# Design review of a minibinder against HxlR

Target, the HTH-type transcriptional activator HxlR from Hyphomicrobiales: MQKIDLRKAPDAGTWQNEAGFWAKVEEAGANPECDIRRLLRVVLNRWAPLILLNLAQEPRRFGDLRRRIPTLSQKVMTQNLRALEDAGLVSRSVVDTSPPQVTYALEPESGPLIEHLMQIAAWANDYTADA

Starting binder, 90 residues: MKEEEVAKELKKELKKLSSDDSIMLSFAIGRELSKLAKKLGFTREQRLELTLSFYEKARELQKEGDLSNEEIRDIAVKIFLKFYKKVEKQ

Predicted starting complex, target first:
């Protein structure tokens, strides 16, 4: 019976290509993948932290979020809000008005995440500040 | 260093900052707080505690209504001086 030698580590350069690394992990047999990696992709992308921090102030309608993040396209905001909802971090509710109002709010479980996001932002601001 | 001089210098730097987005203004202000705190000898832990305290207070007050840029700056100065007094006592 042939045995694969798993003691050979991949080159450090494969870690430098983060997108390629995660794609290979997904293909190689983490399908559906590591829940941690999937969640981190949803919450640490380019736009999700800004959306989450705005919702941490108060529940908001879609138009209100658009005004607060004007550089974010409607399509990308919808994609992010749906991903956050699917992850259980954001709730979407429809108020029975005419026309109906759609409002987004943080799920209670997102509180600790907001704390961590603020700590990361504070650290990054301090790290990049000139002395 | 006199507290009065620190407050004056900080107000001068913060007045250069403005934004329609309160989150972005708060981060820009927090960056300036870190810069001055580094010059005054705050440790990294002290600087992070300082800036996190500012961010939390600004967000808390923003829930009651939009703060003007000047009001946000005033909060930052008040919190900075509170922490500066603690650092000086040590």
């Amino acid at each position: 019976m042939q045995k694969i030698d798993l003691r050979k580590a991949p080159d450090a350069g494969t870690w430098q290509n983060e997108a390629g690394f995660w794609a290979k992990v997904e293909e190689a047999g983490a399908n559906p993948e590591c829940d941690i990696r999937r969640l981190l992709r949803v919450v640490l992308n380019r736009w999700a932290p800004l959306i989450l921090l705005n919702l941490a102030q108060e529940p908001r309608r879609f138009g209100d979020l658009r005004r607060r993040i004007p550089t974010l396209s409607q399509k990308v905001m919808t994609q992010n809000l749906r991903a956050l909802e699917d992850a259980g971090l954001v709730s979407r509710s429809v108020v029975d008005t005419s026309p109906p109002q759609v409002t987004y709010a943080l799920e209670p479980e997102s509180g600790p995440l907001i704390e961590h996001l603020m700590q990361i932002a504070a650290w990054a601001n301090d790290y990049t500040a000139d002395a | 260093m006199k507290e009065e001089e620190v407050a004056k210098e900080l107000k001068k730097e913060l007045k250069k900052l403005s934004s329609d987005d309160s989150i972005m203004l708060s981060f820009a202000i927090g960056r300036e707080l870190s810069k001055l705190a580094k010059k005054l000898g705050f440790t990294r832990e002290q600087r992070l505690e300082l800036t996190l305290s500012f961010y939390e207070k600004a967000r808390e007050l923003q829930k009651e209504g939009d703060l003007s840029n000047e009001e946000i700056r005033d909060i930052a100065v008040k919190i900075f001086l509170k922490f500066y007094k603690k650092v000086e006592k040590q």

The site was mostly helical, comprising the target's C-terminal stretch from Met118 to Ala131 and a neighbouring patch around Leu53 and Arg68. The binder met it chiefly with helices 2 and 3. All structures and binding effects here were computed, not measured. Each design was made from, and compared with, the best one so far, called the template.

## Helix 2 and the target's C-terminal helix

F27Y/K63T was predicted to be harmful. The binder's Phe27, on helix 2, had rested against target Leu53, Met118 and Ala121. Tyrosine kept only Ala121 and a backbone hydrogen bond to target Asn125, suggesting that a hydroxyl suited this nonpolar spot poorly. The helix 3 mutation, which ended a glancing contact with target Ala56, may also have contributed.

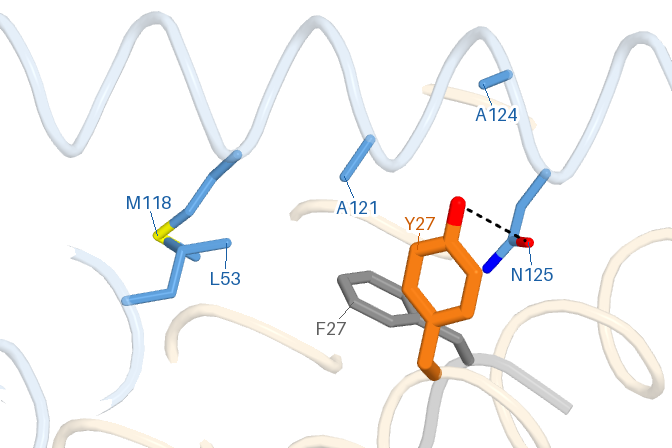
F27Y near target Leu53, Met118 and Ala121, with the old side chain gray, the new one orange and target residues blue. The close-ups each come from a single predicted structure, whose polar contacts are dashed; a bond that most other predictions lack is treated as absent in the text.

F27Y/R31Y also scored below the template. Binder Arg31, on helix 2, had hydrogen-bonded to the side chain and backbone of target Thr128. The mutant could not be placed reliably, so its contacts offered no explanation.

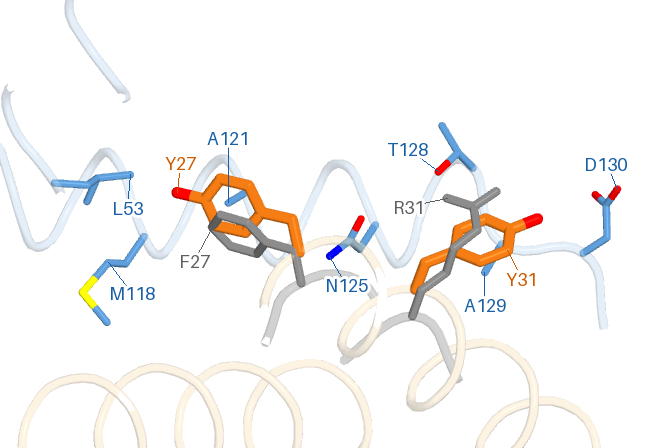
F27Y/R31Y with target Leu53, Met118, Asn125 and Thr128.

T51Q improved predicted binding and became the template. Binder Thr51, on helix 3, had only grazed target Ala122. The longer glutamine lay against that residue and hydrogen-bonded to both its backbone and target Asn125. Added reach and an amide able to donate hydrogen bonds probably explained the gain.

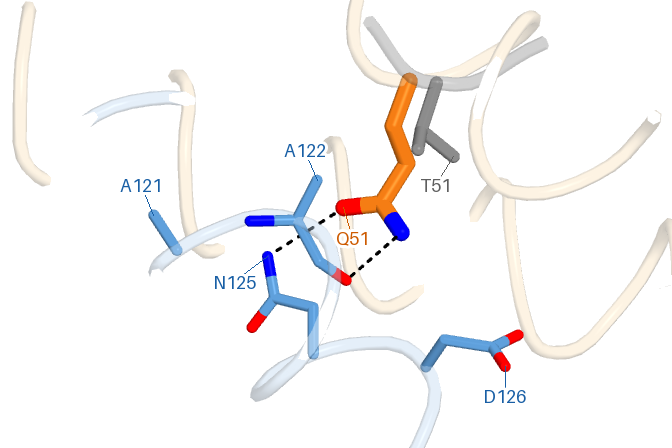
T51Q beside target Ala122 and Asn125.

K38N/Q51E sharply reduced predicted binding. It replaced that amide with an acid and shortened binder Lys38, which had reached from helix 2 to target Ala131. No dependable pose emerged, and the two effects could not be separated.

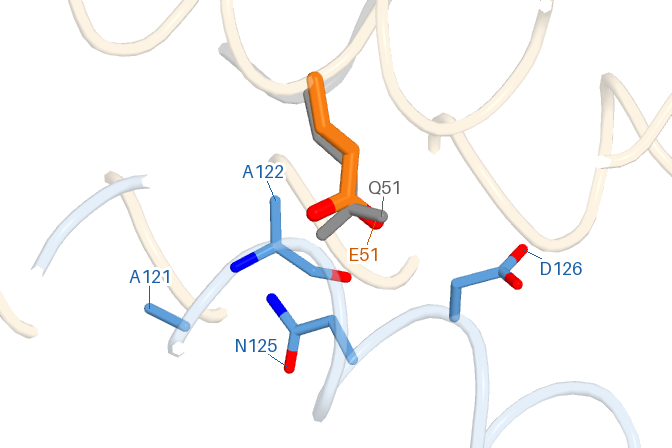
Q51E with target Ala122, Asn125 and Asp126.

K38P was inferior by the score. Proline made no stable contact in place of the lysine's with target Ala131, and binder Ser34 lost its hydrogen bond to target Asp126. Lacking a backbone NH, proline may have disturbed the helix as well.

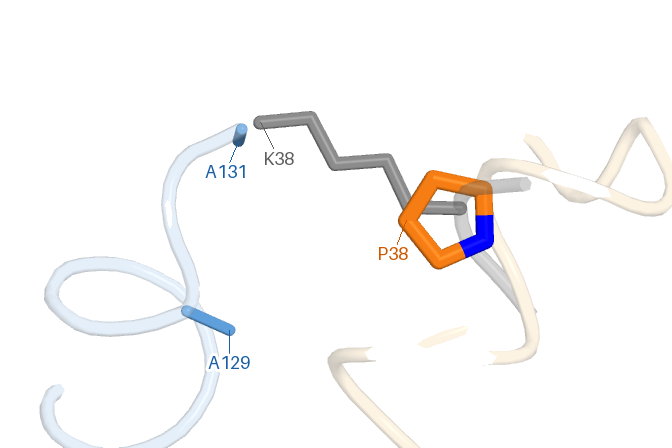
K38P near target Ala129 and Ala131.

## Around target Met118 and Asp126

Y55F/R59L, both on helix 3, scored above the template and was carried forward. Binder Phe55 gave up the tyrosine's hydrogen bond to target Asn125 but added Ala121 to its contacts with Met118 and Ala122. Binder Leu59 stayed against target Ala56 and Gln57, without the arginine's salt bridge to Glu115. Better nonpolar packing may have outweighed the polar losses, though neither mutation was tested alone.

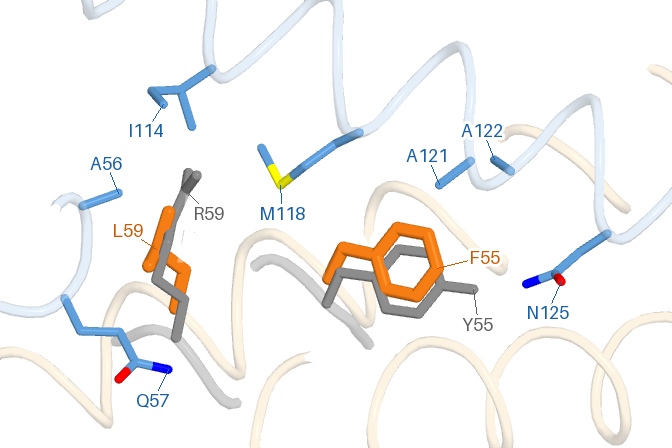
Y55F/R59L among target Ala56, Gln57, Met118, Ala121 and Ala122.

F55L was predicted to be very harmful. Whereas the binder's ring had covered target Met118, Ala121 and Ala122, leucine merely brushed Met118. Hydrophobicity alone was apparently insufficient, since small alanines leave room that a broad ring can fill.

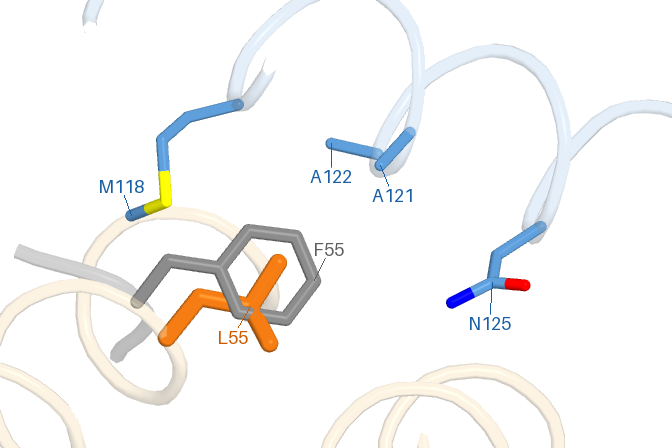
F55L facing target Met118, Ala121 and Ala122.

With R31S/Q62L, predicted binding was reduced. Binder Ser31 touched target Asn125, as the arginine had in this template. Binder Leu62, on helix 3, kept the contact with target Gln57 and added a backbone hydrogen bond. Elsewhere, binder Ser22 lost its bond to target Gln57 and binder Glu56 left target Met118, while binder Arg44 gained a salt bridge to target Asp126. These mixed changes gave no clear cause.

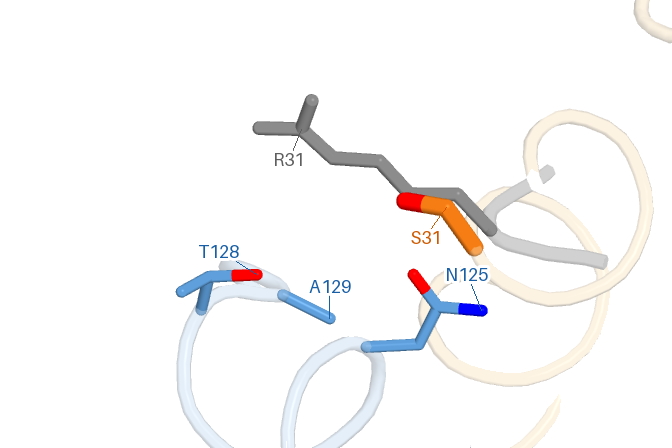
R31S beside target Asn125, Thr128 and Ala129.

R44A scored below the template. Binder Arg44, on helix 3, had been only just in reach of target Asp126. Alanine made no lasting contact, and binder Leu48 also lost touch with that aspartate. A positive charge near this acid may have mattered even without close pairing.

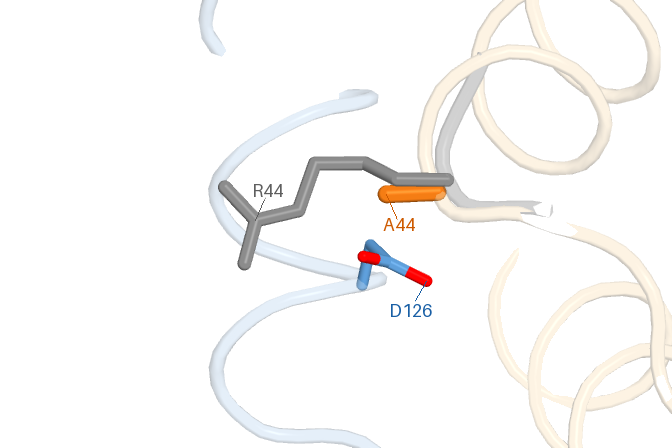
R44A near target Asp126.

S22R/Q51E was predicted to be harmful. On helix 2, binder Arg22 exchanged the serine's hydrogen bond to target Gln57 for a position near the similarly charged target Arg68. Binder Glu51 still bonded to target Asn125 but no longer to the Ala122 backbone, consistent with a carboxylate's inability to donate to a carbonyl. Either change could have been responsible.

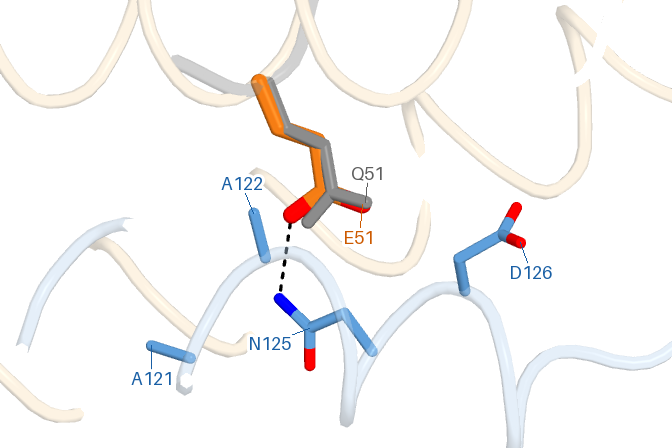
Q51E against target Ala122 and Asn125.

L48F reduced predicted binding. Binder Leu48, on helix 3, had sat against target Ala122 and Asp126. Phenylalanine kept Ala122 but traded Asp126 for Gln119, so the larger ring seemed to shift the contact without improving the fit.

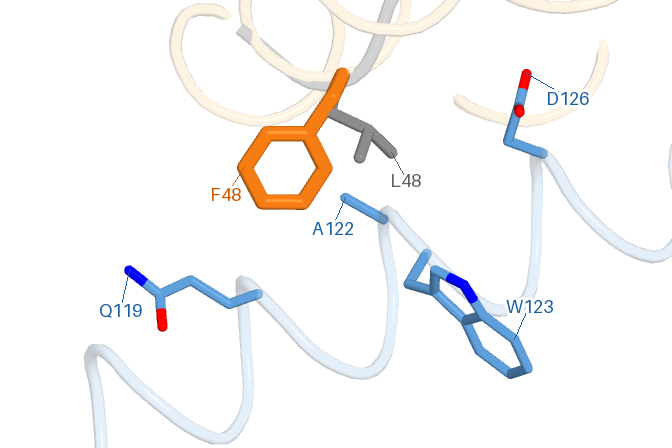
L48F among target Gln119, Ala122 and Asp126.

## The Leu53 patch and the polar margins

I23F was inferior by the score. Binder Ile23, early in helix 2, had nestled against target Leu50, Leu53 and Asn54, whereas phenylalanine reached only Leu53. Binder Met24 also lost target Leu50, and more distant contacts with target Gln57 and Ala129 disappeared. The ring was probably the wrong shape for this patch.

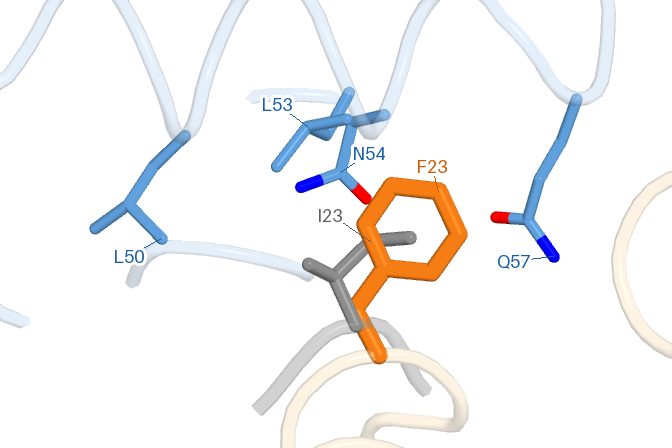
I23F beside target Leu50, Leu53 and Asn54.

S34K/R47H scored far below the template. Both original binder residues had engaged target Asp126, Ser34 through a hydrogen bond from helix 2 and Arg47 through a salt bridge from helix 3. Histidine is shorter than arginine and mostly neutral, so losing that pairing was a plausible cause, but the pose was too uncertain to confirm it.

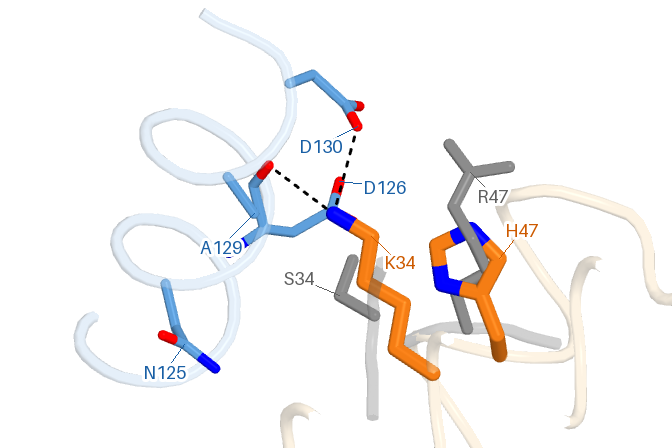
S34K/R47H around target Asn125, Asp126 and Ala129.

I23D lowered predicted binding. The binder's aspartate held none of the isoleucine's contacts with target Leu50, Leu53 and Asn54, and binder Met24 again lost target Leu50. A charge is costly to bury against leucines. Together with the phenylalanine result, this suggested a need for both nonpolar character and a compact shape.

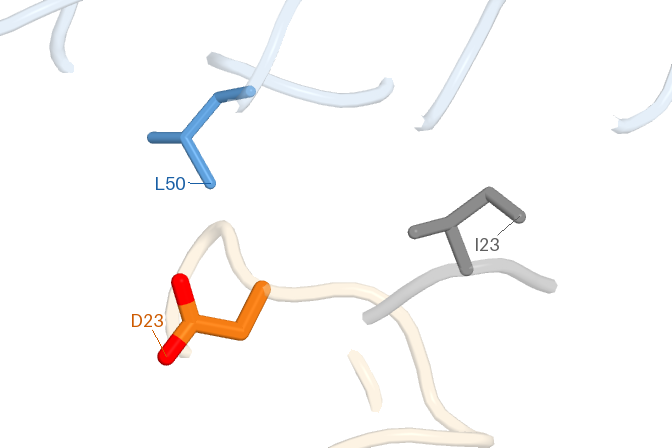
I23D near target Leu50, with the old binder laid onto the new pose.

D21E/E56R was superior by the score and became the template. In the loop before helix 2, binder Glu21 dropped the aspartate's hydrogen bond to target Asn54, stayed against Arg68 and reached Ile69. On helix 3, binder Arg56 replaced the glutamate's contact with target Met118 with a salt bridge to Glu115. The charge reversal plausibly suited that acidic neighbour, although the gain belonged to the pair.

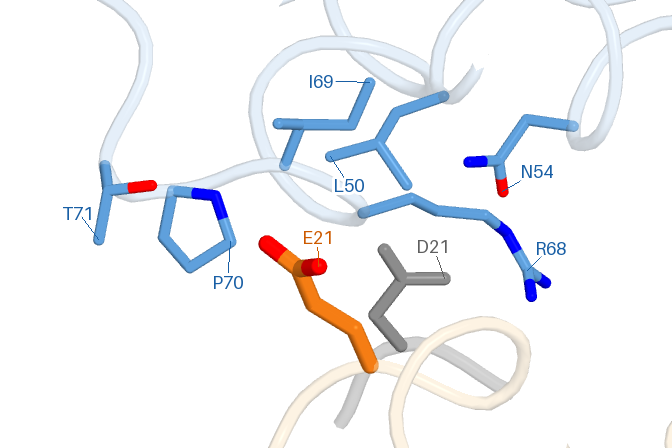
D21E near target Asn54, Arg68 and Ile69.

S22P/I75V left predicted binding essentially unchanged, and the template was kept. Binder Pro22 lost the serine's hydrogen bond to target Gln57 and only skimmed Arg68, while binder Glu21 moved from target Arg68 to a hydrogen bond with Thr71. Binder position 75, on helix 4, had no stable target contact before or after. Proline is often tolerated at the start of a helix, which may explain the mild effect.

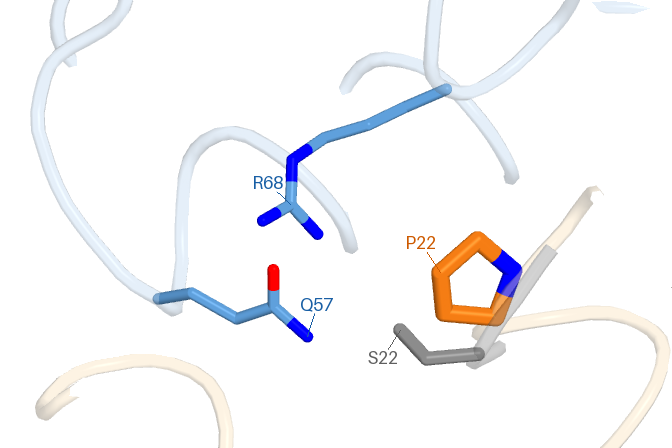
S22P near target Gln57 and Arg68.

## The interface as a whole

The best design carried D21E/T51Q/Y55F/E56R/R59L. It scored far above the starting binder, and its interface was modelled with confidence.

Its sequence: MKEEEVAKELKKELKKLSSDESIMLSFAIGRELSKLAKKLGFTREQRLELQLSFFRKALELQKEGDLSNEEIRDIAVKIFLKFYKKVEKQ

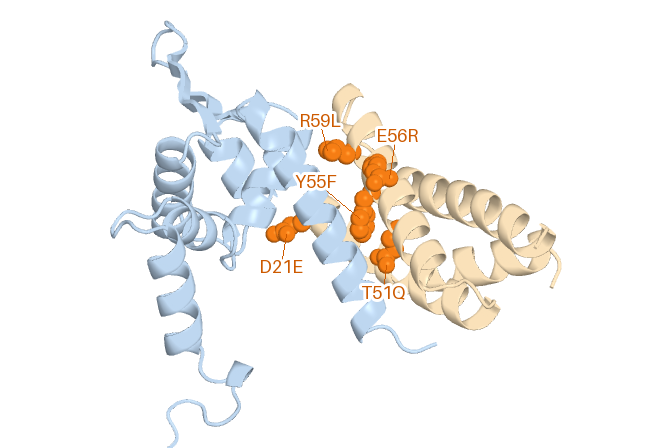
The final complex, with the target pale blue, the binder pale orange and side chains that differ from the start as orange spheres.

The predictions favored a nonpolar core with side chains matched to each spot. Binder position 55 wanted an aromatic ring over target Met118, Ala121 and Ala122, and position 23 wanted isoleucine against target Leu50 and Leu53. Leucine was preferred to phenylalanine at binder position 48. The binder's Phe27, Leu52 and Leu59 completed this surface, though their individual contributions were not isolated.

Around that core, the predictions favored glutamine at binder position 51, bonding to target Ala122 and Asn125. They also supported keeping the binder's Ser34, Lys38, Arg44 and Arg47 near target Asp126 and the tail beyond it, and its Arg31 by target Thr128. Binder Arg56 opposite target Glu115 and binder Glu21 beside target Arg68 were favored as a pair.

On the predictions, the mutations to avoid were leucine at binder position 55, a ring or an acid at 23, a ring at 48, proline at 38 and alanine at 44. Tyrosine at 27, glutamate at 51, arginine at 22 and the S34K/R47H pair also warranted caution, although each of these mutations was seen only alongside another.